The site on this nucleotidyltransferase from Aquificae posed a problem of mixed chemistry. Its helices carry a few hydrophobic and aromatic side chains among many glutamates and lysines, so a binder had to cover nonpolar surface while accommodating charges of both signs.

Target sequence: MRRRLEEFEKAFYRLMEAVNEAQSELEIDGVIQRFEFTFELAWKALQEHLREEGIICNSPRRCLKEAYKVGLIEDEKVWLKILEDRNLSVHTYDFSTSRAIFDRIKTLYLDAFEKLLQRLKEY

Starting design, an 80-residue minibinder: NLTDRYVRIARRLLRRVSGKIPRRSGRNAAKYKGVIPLLRELAELLKKFENASEEEQKKIIKKMIKIIPEIAEEEEKAEQ

Co-folded model of the target and the binder:
Amino acid sequence: MRRRLEEFEKAFYRLMEAVNEAQSELEIDGVIQRFEFTFELAWKALQEHLREEGIICNSPRRCLKEAYKVGLIEDEKVWLKILEDRNLSVHTYDFSTSRAIFDRIKTLYLDAFEKLLQRLKEY
Amino acid sequence: NLTDRYVRIARRLLRRVSGKIPRRSGRNAAKYKGVIPLLRELAELLKKFENASEEEQKKIIKKMIKIIPEIAEEEEKAEQ
Repeated sequence: MRRRLEEFEKAFYRLMEAVNEAQSELEIDGVIQRFEFTFELAWKALQEHLREEGIICNSPRRCLKEAYKVGLIEDEKVWLKILEDRNLSVHTYDFSTSRAIFDRIKTLYLDAFEKLLQRLKEY
Repeated sequence: NLTDRYVRIARRLLRRVSGKIPRRSGRNAAKYKGVIPLLRELAELLKKFENASEEEQKKIIKKMIKIIPEIAEEEEKAEQ
């Protein structure tokens, strides 16, 4: 049973819904909260999978590096930007930053999350 | 654009989950019976999308976004 993968999948679909519906600044902040949660579950799903392969990683950055080495993610630069934006979202009170993160979620991060989800579900 | 991304996501989900359903009859076909009508509905939405106006495409996307988690939930039930 792959509990973290199931949680990641559910969070990703909720993020998709929020992105499609968001118009106001409050709704965009909601998208960013769902993005943060989705990323947390994505790297935990990576950690769970890598542990089954005998690879130990205990931080998001380490788990992303190991995932890239074994081909679970192909877009390392995109995933490092995801990590950067997750860290930025915790410290930002500025809507222009929130808008920029929202735009990157739409144009880059949904695809990155979906590709990882499908890859993990193939095992 | 966002619309194209959602369509790609829906097509991948449809292909992956449909591939789990045996074409030959058996115990495994019965396990997935709850997901089959949802997969048919998603396939019909994707077919309608191809020739839909921009306004109708937005309505189809909203329907797909609602049905995709239902498919995932029925898939999970089938695999328990």

All structures and binding effects described here were predicted by computation, not measured.

The binder met the site with helices 1 and 3. Each trial made replacements in the baseline, the best design up to that point, and was compared with it. Residues belong to the binder unless marked as the target's.

## Trial 1

R5F/Y6F left predicted affinity about the same, and the starting design remained the baseline. R5 had formed a salt bridge with target D111 and a hydrogen bond to the backbone of target T107, whereas F5 lay against target L110 and D111. F6 still covered target M16 and N20 but, lacking a hydroxyl, lost the hydrogen bonds to their backbone. New nonpolar contact may have offset the polar losses.

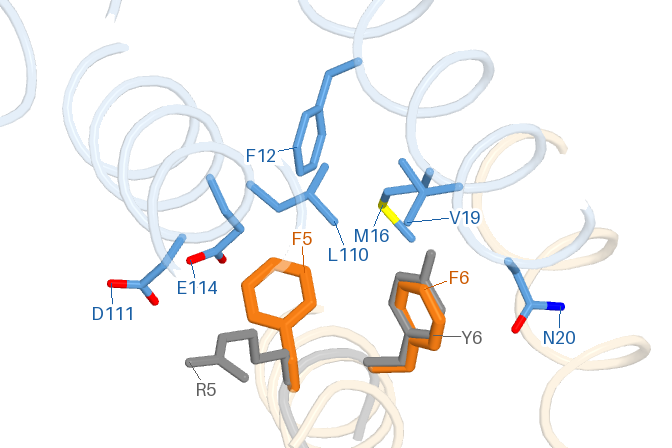
R5F/Y6F near target M16, N20, L110 and D111, with old side chains in gray, new ones in orange and target residues in blue. Dashes in these pictures mark polar contacts in a single prediction; only those that persist from model to model count as bonds in the text.

## Trial 2

With P37A/I68M, predicted affinity was much higher, and this became the baseline. I68 had touched target Y13; the longer, flexible methionine reached target M16 as well. K62 gained a salt bridge with target E21, while Y6 lost its hydrogen bond to target N20 and A72 left target Y13. Position 37, in helix 2, made no lasting target contact either way. Better hydrophobic coverage is a plausible explanation, but removing the proline could also have helped the fold.

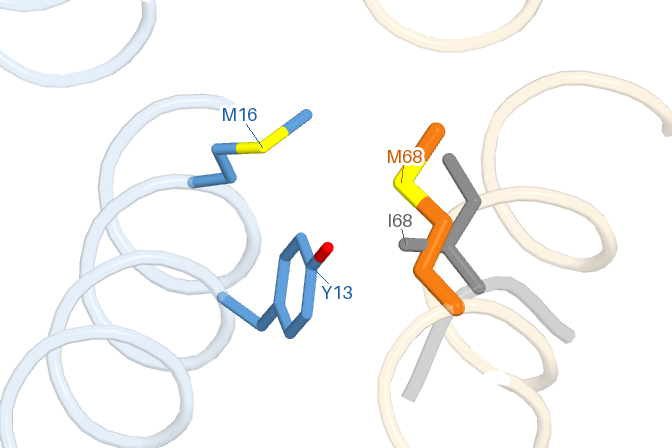
I68M beside target Y13 and M16.

## Trial 3

Y6F/E75K was predicted to be very harmful. F6 lost the tyrosine's hydrogen bond to target M16 and its contact with target L110. E75 had bridged to target K121 while sitting near the like-charged target E9; K75 engaged neither steadily. Since Y6F had been tolerated in trial 1, suspicion fell on the lost salt bridge, though the background had changed too.

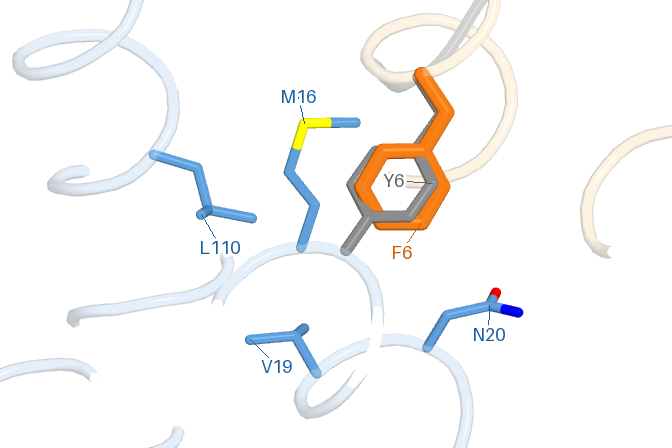
Y6F with target M16, V19, N20 and L110.

## Trial 4

Predicted affinity was far lower for L2N/I9T/R16D/E76I, and the binder could not be placed reliably. L2 had rested on target V19, I9 on target F12, M16 and E114, and E76 on target E6, while R16 had hydrogen-bonded to target Q118. Making both hydrophobic residues of helix 1 polar may have been costly, but no single cause could be identified.

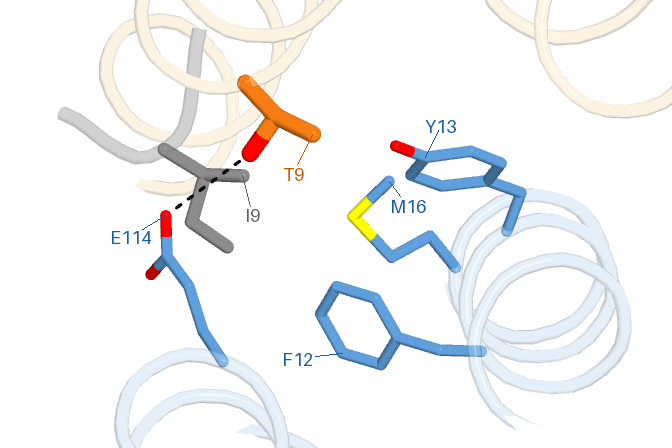
I9T among target F12, Y13, M16 and E114.

## Trial 5

Y6Q/R8Y/E75Y/E76G also gave much lower predicted affinity, with no dependable binding geometry. It removed the aromatic ring covering target M16 and N20 and the salt bridge to target K121, and put a helix-weakening glycine in helix 3. R8 had only grazed target D111, so it had little direct contact to lose.

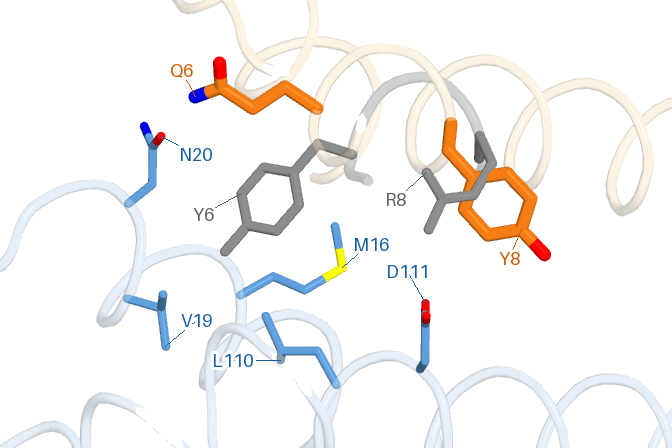
R8Y and Y6Q near target M16, N20 and D111, with the variant laid onto the earlier design's pose.

## Trial 6

L2E/E75Q was predicted to do considerable harm. E2 traded the leucine's contact with target V19 for a salt bridge to target K106, and neutral Q75 lost the bridge to target K121. Y6 also gave up its hydrogen bond to target M16 and its contact with target L110. The new ion pair, and a hydrogen bond from K20 to the backbone of target K121, apparently could not compensate.

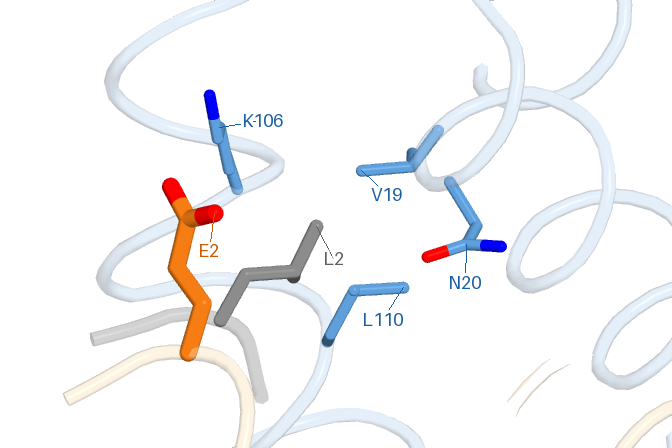
L2E with target V19, N20, K106 and L110.

## Trial 7

For L2K/L13P, predicted affinity dropped sharply and the binder's position became uncertain. L2 had lain against target V19, while L13 had only brushed target Y13. Proline cannot donate a backbone hydrogen bond, so it may have disrupted helix 1, although the lysine's effect was not separated from this.

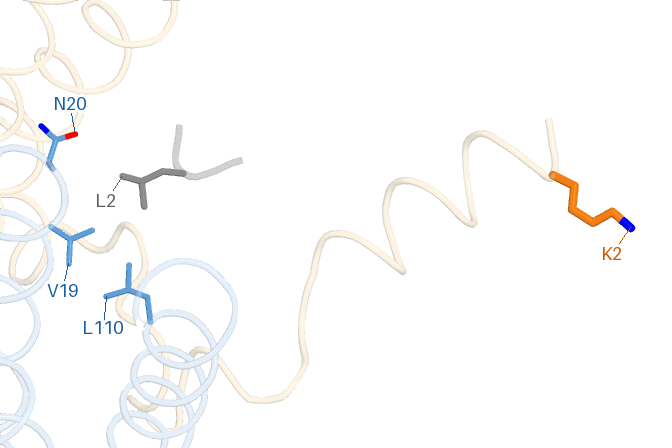
L2K near target V19, N20 and L110, with the variant laid onto the earlier design's pose.

## Trial 8

R5L/R12L lowered predicted affinity greatly. L5 kept contact with target L110 and D111 but lost the arginine's salt bridge to D111 and its hydrogen bonds to the backbone of target K106 and T107. L12 lost the bridge to target E114, and the one between K62 and target E21 also vanished. Removing both arginines probably left the target's acidic patch poorly matched.

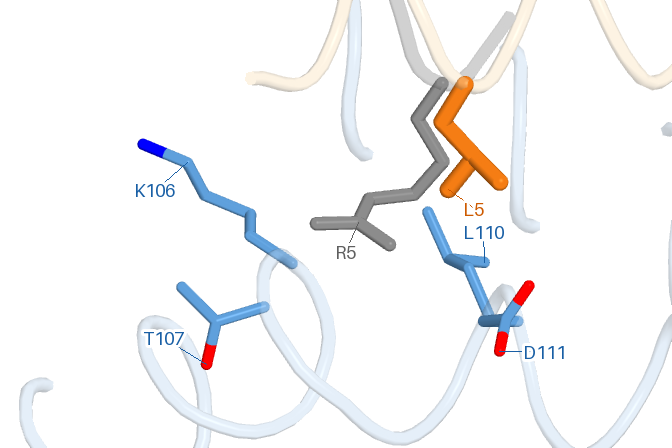
R5L beside target K106, T107, L110 and D111.

## Trial 9

Predicted affinity was much lower with I61R/I65P/E75A/E76V, and no trustworthy arrangement emerged. I65 had lain across target E17 and N20, which I61 only skirted. A proline at 65 probably distorted helix 3 right at the interface, though the salt bridge from E75 to target K121 was removed at the same time.

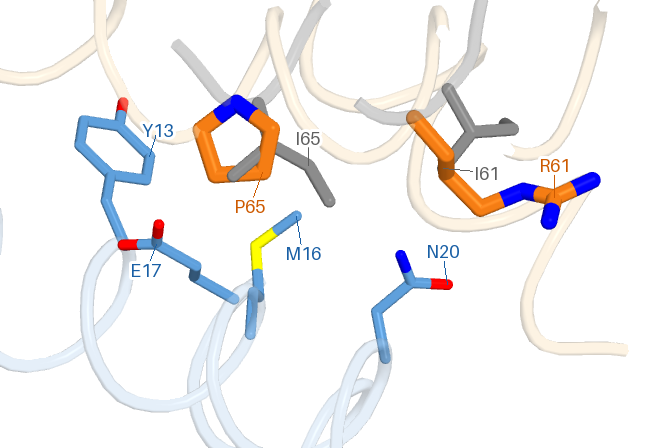
I65P and I61R near target Y13, M16, E17 and N20.

## Trial 10

L2V/M68I/A72F/E75P was predicted to be strongly harmful, again without a reliable placement. It shortened the side chain facing target V19, withdrew the methionine spanning target Y13 and M16, put a bulky ring where alanine had met target E9, and introduced a helical proline. Any of these could have contributed.

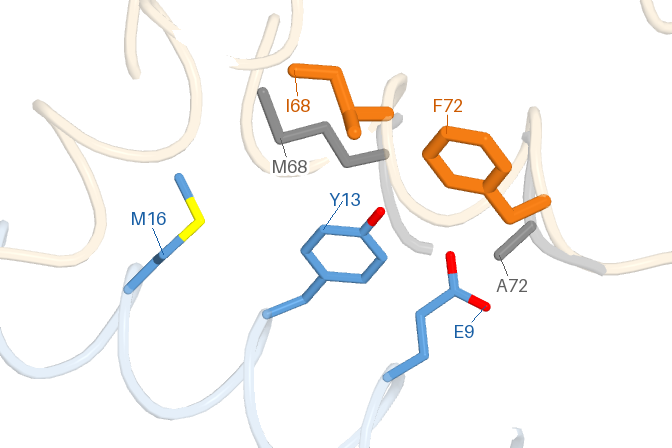
A72F and M68I near target E9, Y13 and M16, with the variant laid onto the earlier design's pose.

## Trial 11

With L2I/E75L, predicted affinity fell steeply. I2 touched target K106 instead of V19, and L75 found no stable partner. Salt bridges were lost from position 75 to target K121, from R5 to target D111 and from K62 to target E21. The binder may have shifted enough to disturb distant pairs.

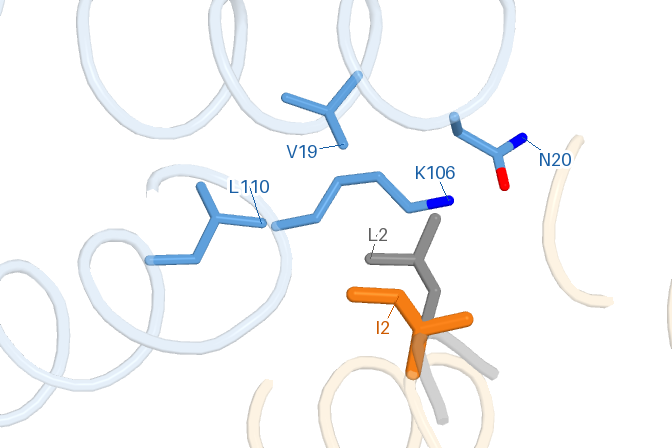
L2I with target V19, N20, K106 and L110.

## Trial 12

R16D/I61V produced far lower predicted affinity. R16 had hydrogen-bonded to target Q118 and lain along target K121 despite their like charges. Aspartate offered the opposite charge but formed no salt bridge and scarcely reached Q118, suggesting that it was too short. V61 also lost a marginal contact with target N20.

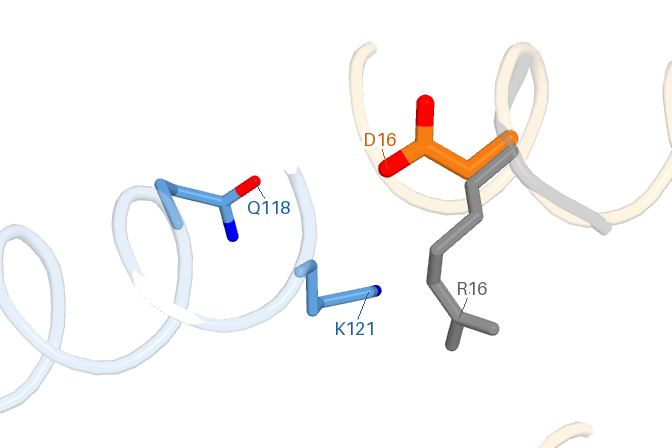
R16D beside target Q118 and K121, with the old binder laid onto the new pose.

## Trial 13

P69I/E75K/A78L/E79S was predicted to be helpful and became the baseline. P69 had touched only target Y13; I69 extended to target R14 and E17 and presumably made a more regular helix. K75 now bridged to target E9, though close to the like-charged target K121. S79 hydrogen-bonded to target E6, while L78 stayed clear of the interface. A72 gained contact with target K10 and Y13, and K62 lost its bridge to target E21. The contrast with trial 3 suggested that K75 depended on its surroundings to find a partner.

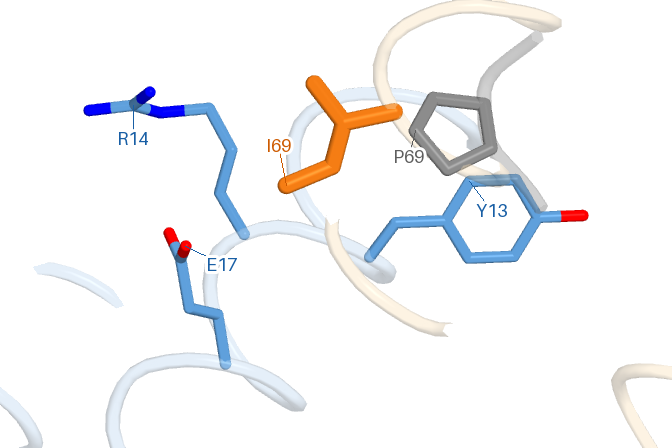
P69I against target Y13, R14 and E17.

## Trial 14

Predicted affinity was lower with K62L/E76I, so the baseline stood. L62 settled against target E21, which the lysine had hardly reached. I76 exchanged a salt bridge with target K10, and an unfavorable approach to target E6, for close contact with target E6, E7 and K10. These added contacts did not explain the decline, though a lysine may simply have suited the vicinity of target E21 better.

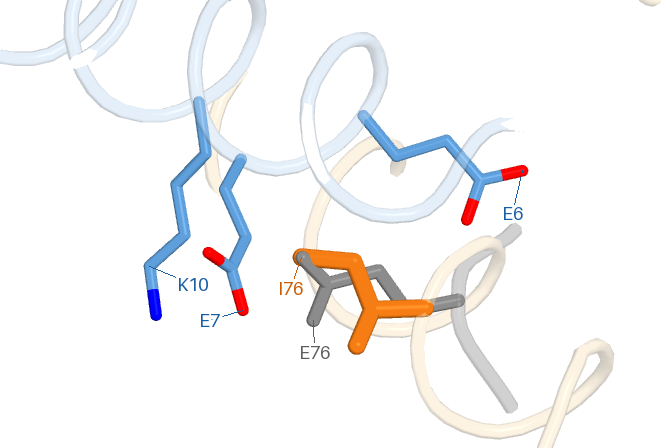
E76I with target E6, E7 and K10.

## Trial 15

R16E/K20F was predicted to be harmless but no improvement, and was not kept. E16 formed the salt bridge with target K121 that the shorter aspartate had missed, but lost the hydrogen bond to target Q118 and approached the like-charged target E9. F20 gave up a faint contact with target K121. K75 lost its bridge to target E9 while R8 gained one to target E114, so gains and losses may have cancelled.

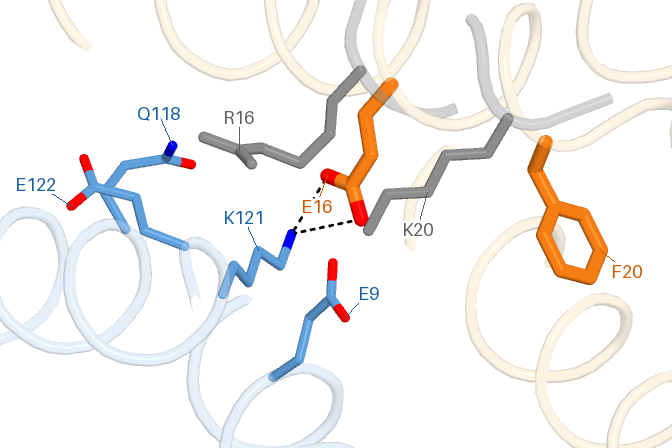
R16E/K20F near target E9, Q118, K121 and E122.

## Trial 16

R12L/E76I raised predicted affinity and was carried forward. L12 stayed against target Q118 and lost the salt bridge to target E114, but R5 and R8 both took up that carboxylate, which R5 could not have done in trial 8. I76 again lay across target E6, E7 and K10, and K62 now rested against target E21. The difference from trial 14 suggested that E76I's value depended on the accompanying replacement; neither change was tested alone.

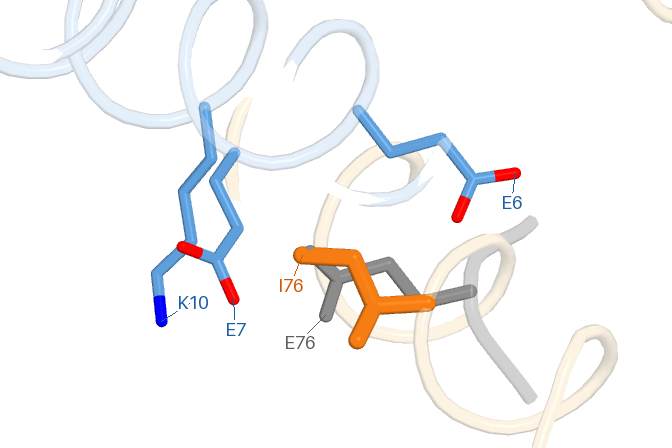
E76I against target E6, E7 and K10.

## Trial 17

R5F/Y6F was this time predicted to be very harmful, leaving the binder without a credible position. R5 had been bridging both target D111 and E114, and Y6 had been hydrogen-bonded to target M16. The pair tolerated in trial 1 probably cost more now because, with R12 gone, the interface relied more heavily on R5.

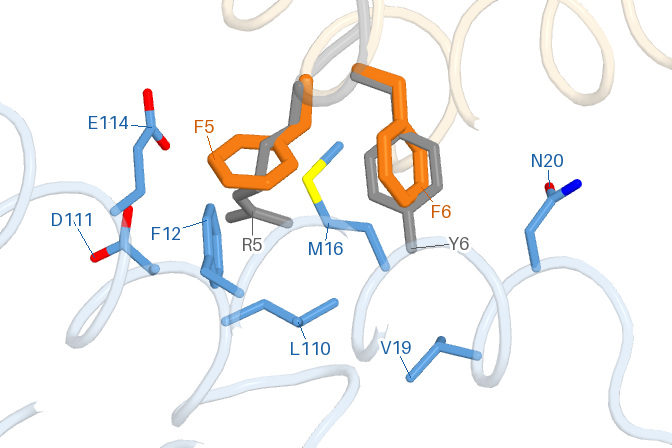
Y6F and R5F near target M16, N20, D111 and E114, with the variant laid onto the earlier design's pose.

## What the target wants

The best design came from trial 16 and carried R12L/P37A/I68M/P69I/E75K/E76I/A78L/E79S. Its predicted affinity was much higher than the starting design's, and its interface was modelled with confidence.

Final sequence: NLTDRYVRIARLLLRRVSGKIPRRSGRNAAKYKGVIALLRELAELLKKFENASEEEQKKIIKKMIKIMIEIAEEKIKLSQ

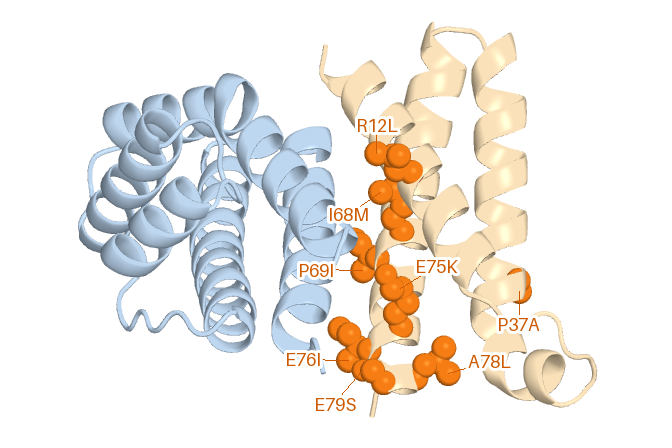
The final complex, with the target in pale blue, the binder in pale orange and side chains that differ from the start as orange spheres.

The predictions favored a hydrophobic center over target Y13 and M16, supplied by I9, L13, M68, I69 and a small A72. Beside it, Y6 covered target M16 and N20 and hydrogen-bonded to the backbone, while I65 lay over target E17 and N20.

Around that center, they favored arginines at 5 and 8 for the target's D111/E114 patch, with leucine acceptable at 12 when those remained. Position 16 suited a long side chain, arginine or glutamate, reaching target K121. On helix 3, K66, E73 and K75 paired with target E17, K10 and E9 respectively, K62 lay by target E21, and I76 and S79 met target E6.

Designs were predicted to fare worse when they put proline in either contacting helix, replaced L2, shortened position 16 to aspartate, left position 75 without a charged partner, or lacked arginine at both 5 and 12. Because replacements always came in groups, these preferences were inferences about combinations, and the same change could fare differently as its neighbors changed.